Designing a minibinder for a PadR family regulator from Ignisphaera aggregans

The binder covers a mostly helical face of this PadR family transcriptional regulator, taking in a stretch of loop and the start of the chain. Aromatic and aliphatic side chains share this surface with several lysines and arginines. All structures and binding effects described here come from computation, and none has been measured.

The target sequence, which may be one domain of the protein: MRPIDRGLAKAFVLRILVEGPMHGYGIMKRVREITGFVPSPGHIYLLLRKLEREGLVEVSLSYIGGRRVKIYRLSDRGREFLEDNKDLLKQFDVYVERFRKAREIELHKLFKTIHSIFESLDRIPSDKMEAIKEAVNDFIKRVNRIVGE

The starting binder, 76 residues long: MDYFLFFYFYYLLDKLVDVGDDEEKQKYYFKKMRDTLKQFKKEDGKSDGYKELKLLYKFYYELYNDDEDFEDFLDD

Structure prediction before any mutation:
């Protein structure tokens, strides 16, 4: 069997199935909710097919609203794979959640603004330099007060 | 200690999340993220910061692609 740190996406999808059996659309929805990223449906179904071929999930047919759908669930081997990767998944969860929270408070926009300032430093007149300095100091004071409380 | 590379990677990851189904832009941002990781590895490849970004890159890359290209330069 390959090293534990390989197949993070496989382990992640298997962990979603701890919540219970679900169809492929349900899995895609959970991936989106957790990661903020929406890969194409084809990528998720290819991954699910890999999991089935490796015996990590089982597939059954069920009826929802009169339509036949595939339901994916953890196999015994899938549960073992998860147990073997549980610490790595916990570590990874911290990083993914940090990214999501950083995005919620729009830190990505702040980083873009800082980059833009760097790109234009040689063209900013001194009165605007002083205004930017004041804005930076105010931001730092406000955030430090919030975080330090 | 290279906070700029660390936060630049987060900026790139945010852009990747926003591009939707645009395959050309997806390839662009994956390449930029990979280049950023290569530079970070040269400067501080054993830091917790590098380890974090490597795992984030690996996860998003695997959701989108086979992991074939990923293992060529980041595998220790």
């Amino acid at each position: 069997m390959r090293p534990i740190d390989r197949g993070l996406a496989k382990a992640f999808v298997l962990r979603i199935l701890v919540e219970g059996p679900m169809h492929g659309y349900g899995i895609m929805k959970r991936v989106r909710e957790i990661t903020g990223f929406v890969p194409s449906p084809g990528h998720i179904y290819l991954l699910l097919r890999k999991l089935e071929r490796e015996g990590l999930v089982e597939v059954s047919l069920s009826y929802i609203g009169g339509r036949r759908v595939k339901i994916y669930r953890l196999s015994d081997r899938g549960r073992e794979f998860l147990e073997d990767n549980k610490d790595l998944l916990k570590q990874f969860d911290v990083y993914v959640e940090r990214f999501r929270k950083a995005r919620e408070i729009e830190l990505h926009k702040l980083f873009k603004t800082i980059h833009s300032i760097f790109e234009s430093l040689d063209r900013i007149p001194s009165d605007k330099m002083e205004a930017i300095k004041e804005a930076v100091n105010d931001f730092i004071k406000r955030v430090n007060r919030i975080v330090g409380e | 200690m290279d906070y700029f590379l660390f936060f630049y990677f987060y900026y790139l990851l945010d852009k990747l999340v926003d591009v939707g189904d645009d395959e050309e832009k997806q390839k662009y941002y994956f390449k930029k993220m990979r280049d950023t990781l290569k530079q970070f590895k040269k400067e501080d490849g054993k830091s917790d910061g590098y380890k974090e970004l490597k795992l984030l890159y690996k996860f998003y890359y695997e959701l989108y692609n086979d992991d074939e290209d990923f293992e060529d330069f980041l595998d220790d």

Each mutant is made from the best design so far, called the reference, and compared with it. Changes are always in the binder, and the residues they touch are the target's. The starting binder is the first reference.

What does E71L do to a binder loop position where glutamate makes no lasting contact with the target?

Result: The mutant is predicted to bind about as well, and the reference stays. Leucine finds no steady partner either, which probably explains the indifference.

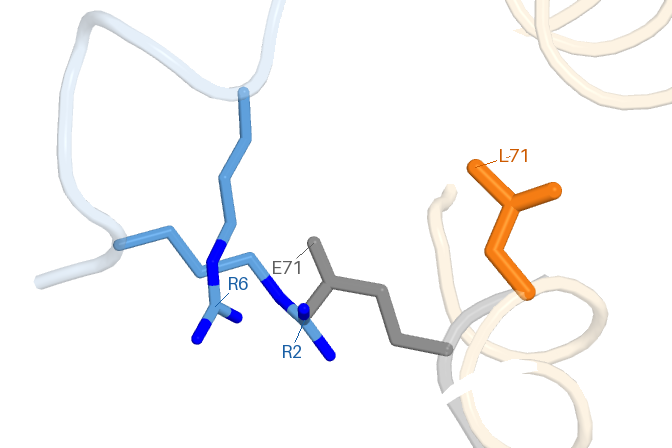
E71L near target Arg2 and Arg6, with the old side chain gray, the new one orange and target residues blue, as in all close-ups. Dashes in these pictures mark polar contacts in a single prediction; the text follows the consensus of the predictions, so the two can differ.

What happens with Y10L, in the binder's first helix, where tyrosine packs against target Phe99?

Result: Predicted binding is essentially unchanged, so Tyr10 remains. Leucine also rests on Phe99, suggesting that this contact needs nonpolar surface more than a ring.

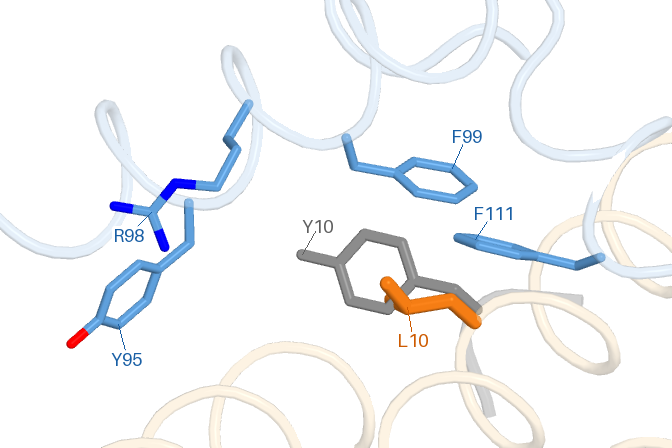
Y10L with target Tyr95, Arg98, Phe99 and Phe111.

How do K58L and E62K fare together in the third helix? Lys58 lies against target Leu8, and Glu62 hydrogen-bonds to the backbone of Leu8 and Ala9.

Result: This pair is predicted to bind far worse and is dropped. No reliable bound structure emerges. Lysine cannot accept hydrogen bonds as glutamate does, and target Arg6 may repel it, but the two changes are not separated.

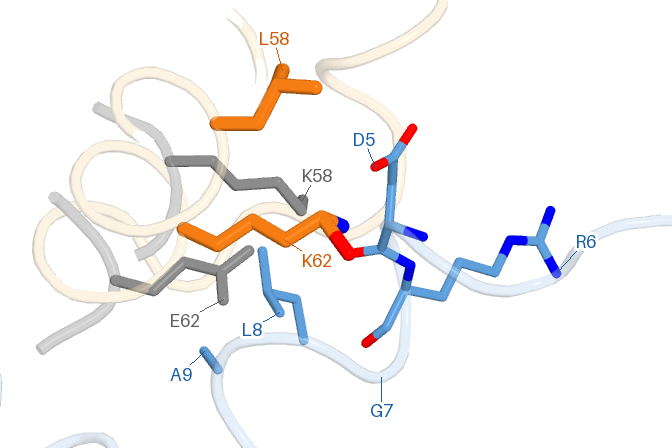
E62K and K58L beside target Asp5 through Ala9.

What about F59I, at a third-helix ring that sits among target Ala9, Phe12, Thr35 and Phe92?

Result: Predicted binding is far worse, with no dependable pose, and Phe59 stays. Isoleucine is hydrophobic too, but its shorter, branched shape probably cannot fill a pocket that suits a flat ring.

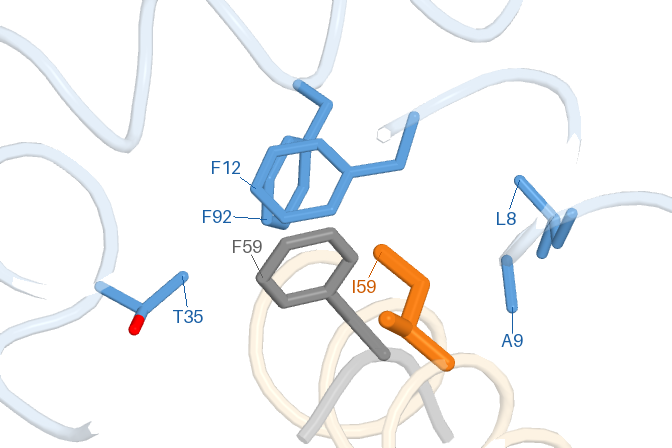
F59I among target Leu8, Ala9, Phe12, Thr35 and Phe92.

What follows from E62Q with Y64Q? Glu62 bonds to the backbone of target Leu8 and Ala9, while Tyr64 packs on Phe37, Pro39 and His43 and makes a backbone hydrogen bond with His43.

Result: The mutant is predicted to bind better and becomes the reference. Gln62 keeps the old bonds, adds one to the Asp5 backbone, packs on Arg6 and forms a backbone bond with His43. Gln64 lies along Phe37, Pro39 and Ser40, bonding to the Ser40 backbone. Neutral amides both donate and accept hydrogen bonds, which may suit this exposed backbone, though neither change can claim the gain alone.

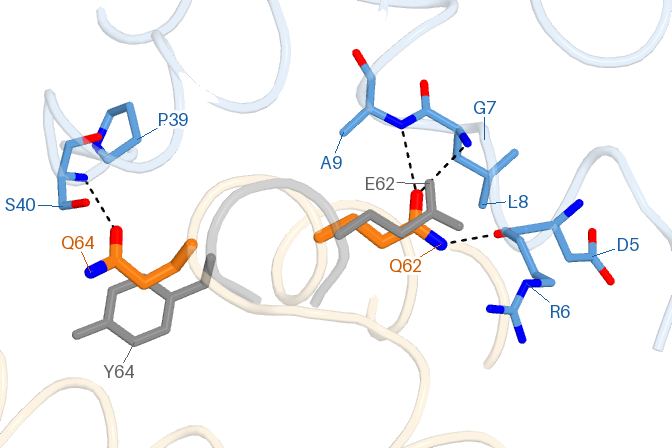
E62Q and Y64Q with target Asp5 through Ala9, Pro39 and Ser40.

What is the effect of Y11K with E71D? In this reference, Tyr11 of the first helix packs on target His108 and Lys112, and Glu71 forms a salt bridge with Arg6.

Result: The pair is predicted to bind far worse, yields no trustworthy complex and is discarded. Losing the ring's packing is a plausible cause, although the shorter aspartate might also miss Arg6.

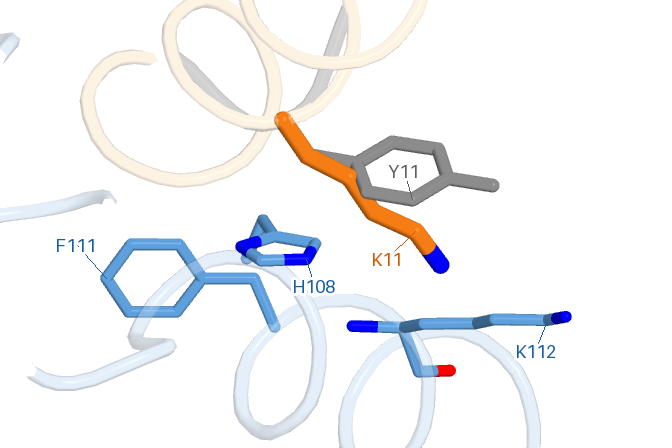
Y11K, overlaid on the reference pose, with target His108, Phe111 and Lys112.

How does the binder respond to L55Y and E68L? Leu55, in the third helix, touches target Phe92, and the loop residue Glu68 has no steady partner.

Result: It is predicted to bind about the same, and neither change is kept. Tyr55 reaches Leu8, Gln91, Phe92 and Tyr95 and bonds to the backbone of Leu88 and Phe92, while Leu68 stays free. The contacts do not explain why this brings no gain.

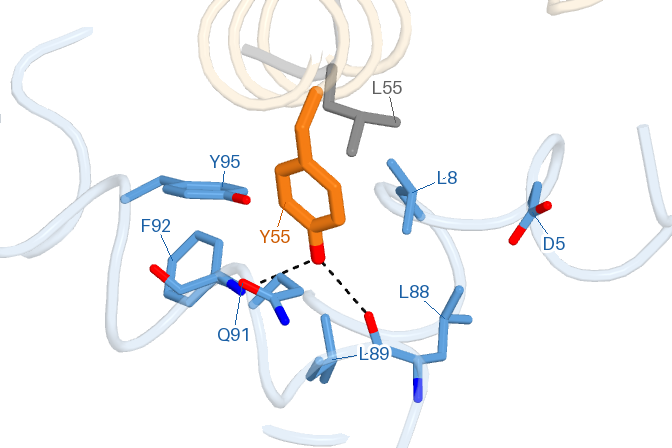
L55Y with target Leu8, Leu88, Gln91, Phe92 and Tyr95.

And Q64K with E68T? Gln64 packs along target Phe37, Pro39 and Ser40 and bonds to the Ser40 backbone, while Glu68 is unengaged.

Result: Again predicted binding hardly moves, and the reference stands. Lys64 still touches Phe37 and Ser40 but lacks the hydrogen bond, and Thr68 has no lasting contact. That bond appears dispensable.

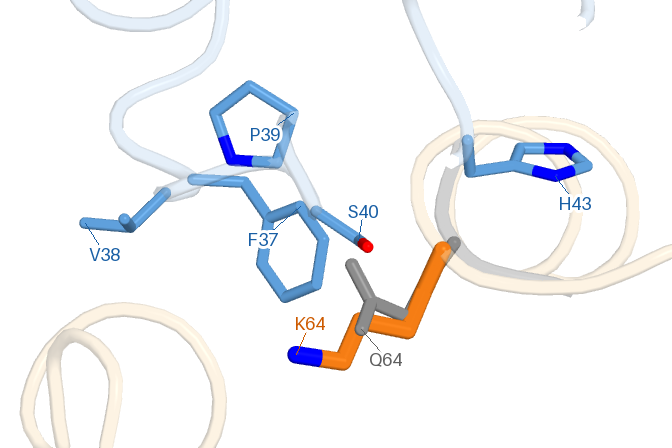
Q64K beside target Phe37 through Ser40 and His43.

What does L56F do in the third helix, where leucine rests on target Tyr95?

Result: This mutant is predicted to bind better and is the new reference. Phe56 touches Phe92 and Val96 as well as Tyr95, so the larger ring probably covers hydrophobic surface that leucine leaves open. Elsewhere, binder Asp67 gains a salt bridge with target Lys10.

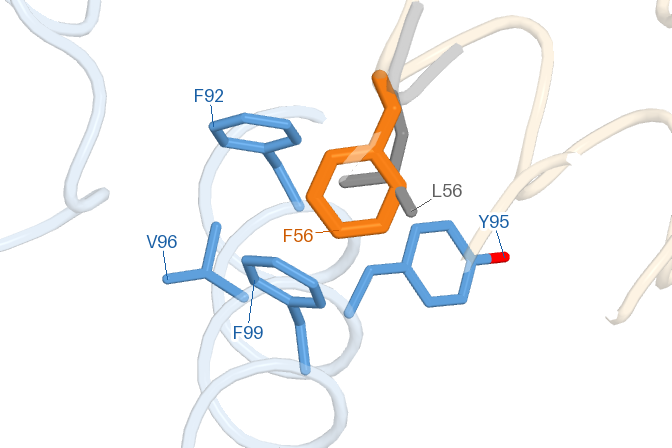
L56F with target Phe92, Tyr95, Val96 and Phe99.

What comes of V17W with L63H? Val17, in the first helix, packs on target Gly36 and Phe99, and Leu63, in the third, on Ala9 and Phe37.

Result: Far worse binding is predicted, without a credible pose, so both are set aside. Tryptophan may be too bulky for the valine's space, and histidine too polar for the leucine's. Either could be responsible.

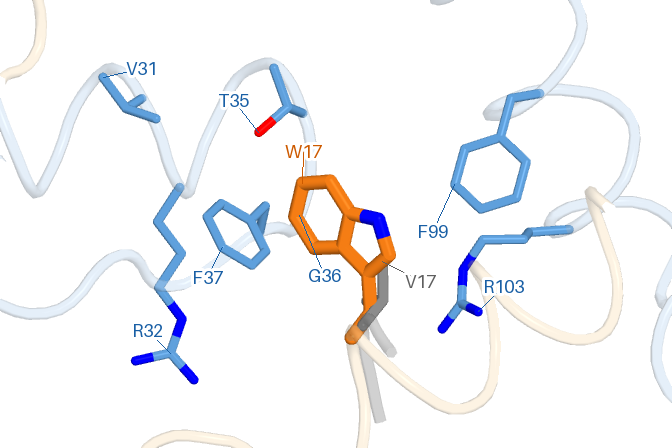
V17W, overlaid on the reference pose, with target Thr35, Gly36, Phe37, Phe99 and Arg103.

What happens with F59W, where phenylalanine now contacts target Leu8, Ala9, Phe12, Thr35 and Phe92?

Result: The mutant is predicted to bind worse, and Phe59 is retained. Tryptophan occupies the pocket but trades Ala9 for Val96, and the bridge from binder Asp67 to target Lys10 disappears. Taken with the isoleucine mutant, this suggests a pocket sized for phenylalanine.

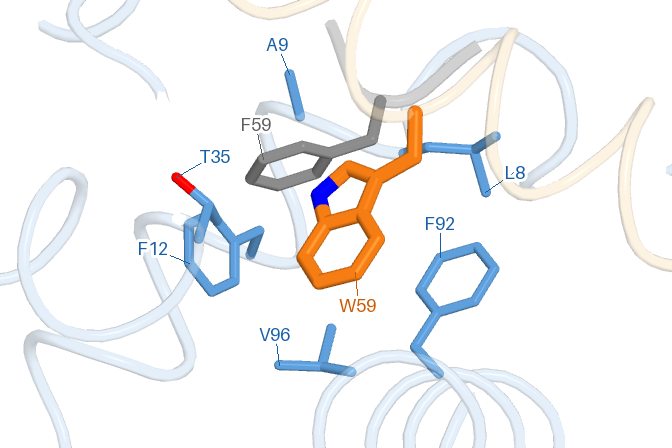
F59W among target Leu8, Ala9, Phe12, Thr35, Phe92 and Val96.

How do F56W and K58I fare? Phe56 packs on target Phe92, Tyr95 and Val96, and Lys58 now makes a salt bridge with Asp5.

Result: Together they are predicted to bind better, and both enter the reference. Trp56 keeps its neighbors and extends to Phe37 and Phe99, while Ile58 packs on Met1 and Asp5. Broader nonpolar coverage probably outweighs the lost bridge, though each change's share is unknown. Since Lys58 can be replaced, E62K looks the likelier cause of the earlier loss with K58L.

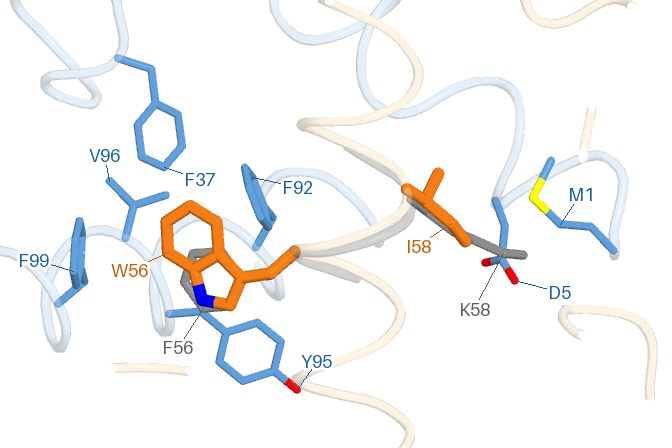
F56W and K58I with target Met1, Asp5, Phe37, Phe92, Tyr95, Val96 and Phe99.

What about L13Y with L63E? Leu13, in the first helix, packs on target Phe37 and Phe99, while Leu63 only grazes Val31, Ser40, His43, Ile44 and Leu47.

Result: The mutant is predicted to bind far worse, has no convincing pose and is dropped. Tyrosine may crowd the target's rings, or glutamate may bury a charge in largely nonpolar surroundings. The latter would fit the histidine mutant at 63, but neither was tested alone.

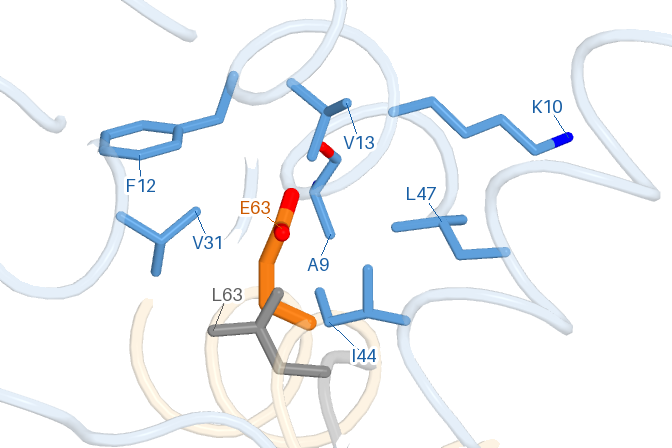
L63E, overlaid on the reference pose, with target Ala9, Val31, Ile44 and Leu47.

What is the effect of Y11D with Q26L? Tyr11 lies against target Lys112, and Gln26, in the second helix, bonds to the Val38 backbone.

Result: Predicted binding is far worse, and the reference is kept. Neither new residue holds a steady contact. Aspartate makes no bridge with Lys112, and leucine's side chain cannot hydrogen-bond, so both losses may contribute.

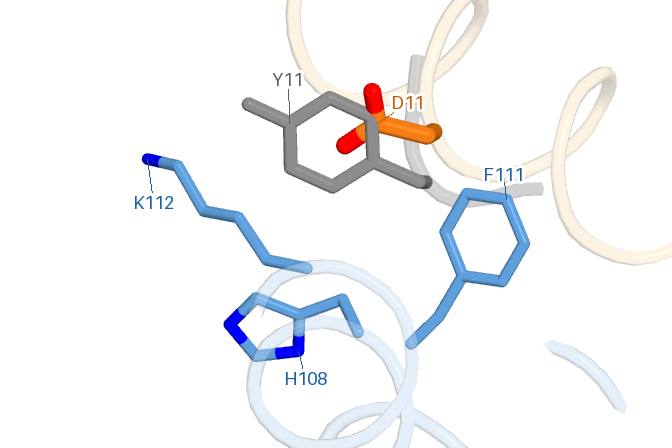
Y11D with target His108, Phe111 and Lys112.

What do Y11E and G20Y do? Tyr11 packs on target Lys112, and Gly20, in a binder loop, just brushes Val38.

Result: These too are predicted to bind far worse and are not kept. Glu11 only skims Lys112 and His115. Tyr20 packs on Val38, but binder Asp21, Gln26 and Gln64 all lose their hold on that residue, so the new ring may displace useful contacts.

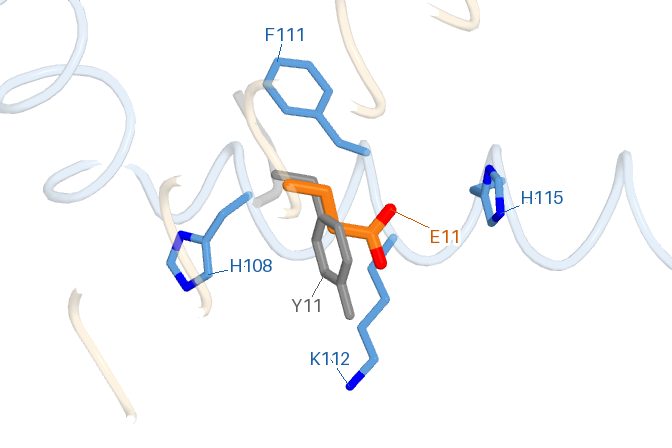
Y11E with target His108, Phe111, Lys112 and His115.

How does Y11E fare alongside V17D? Tyr11 rests on target Lys112, and Val17 sits among Gly36, Phe37, Phe99 and Arg103.

Result: The pair is predicted to bind far worse, with no reliable pose, and is discarded. Despite the nearby Arg103, aspartate probably suits the valine's snug, largely nonpolar site poorly. Every charged replacement of Tyr11, positive or negative, has accompanied a large loss, pointing to a need for the ring, although a second change was always present.

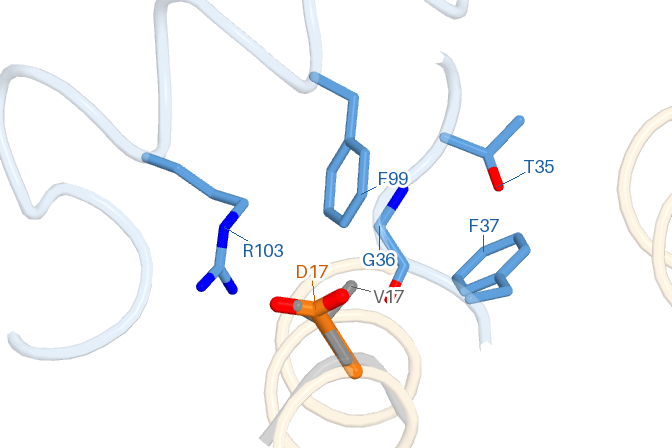
V17D, overlaid on the reference pose, with target Gly36, Phe37, Phe99 and Arg103.

What follows from D21A with Y60F? Asp21, in a binder loop, touches target Val38, and Tyr60, in the third helix, packs on Phe37.

Result: The mutant is predicted to bind better and becomes the reference. Phe60 stays on Phe37, Ala21 scarcely meets Val38, and binder Glu23 gains a hydrogen bond to target Ser40. Removing a charge and a hydroxyl may make this nonpolar patch easier to bury, but the contacts do not single out a cause.

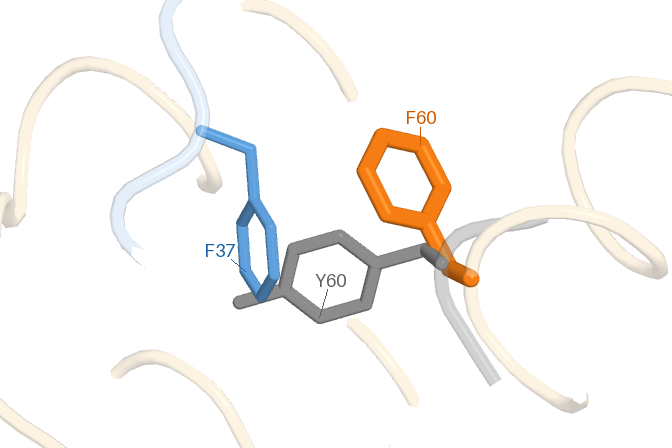
Y60F against target Phe37.

This last reference is the best design overall. It carries D21A, Y60F, K58I, E62Q, Y64Q and tryptophan in place of Leu56, and is predicted to bind far better than the starting binder, with a confidently modelled interface.

The final sequence: MDYFLFFYFYYLLDKLVDVGADEEKQKYYFKKMRDTLKQFKKEDGKSDGYKELKLWYIFFYQLQNDDEDFEDFLDD

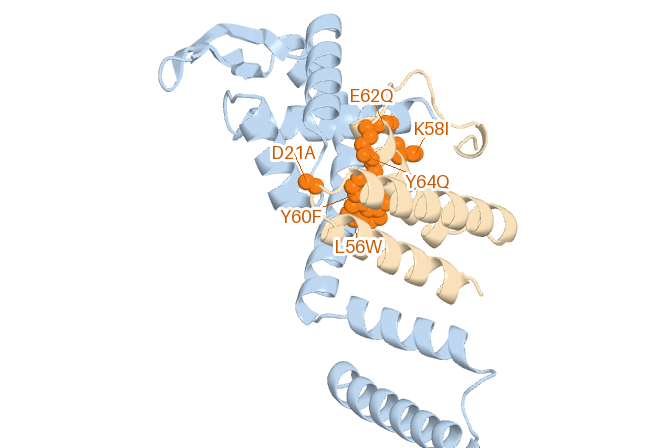
The final complex, with the target pale blue, the binder pale orange and side chains that differ from the start as orange spheres.

For this target, the predictions favor a hydrophobic third helix with well-matched rings. Binder position 59 does best with phenylalanine, in the pocket formed by target Leu8, Ala9, Phe12, Thr35 and Phe92. Position 56 favors a large aromatic over target Phe92, Tyr95, Val96 and Phe99. With less certainty, because they arrived in pairs, the predictions also favor isoleucine at 58 near target Met1, phenylalanine at 60 on target Phe37, alanine at 21, and glutamine at 62 against the backbone from target Asp5 to Ala9.

In the binder's first helix, they favor keeping Tyr11 on target Phe111 and Lys112, and the aliphatic Leu13 and Val17 on target Phe99. Binder Asp14 and Asp18 pair with target Arg103 in both the starting and final models, though neither was varied. Positions 10, 55, 64 and 68 tolerate the alternatives tried against an otherwise similar interface.

The changes to avoid are a smaller or larger residue at 59 and, on evidence from paired changes, charge at 11 or 17, extra bulk at 13, 17 or 20, leucine at 26, lysine at 62 and polar residues at 63.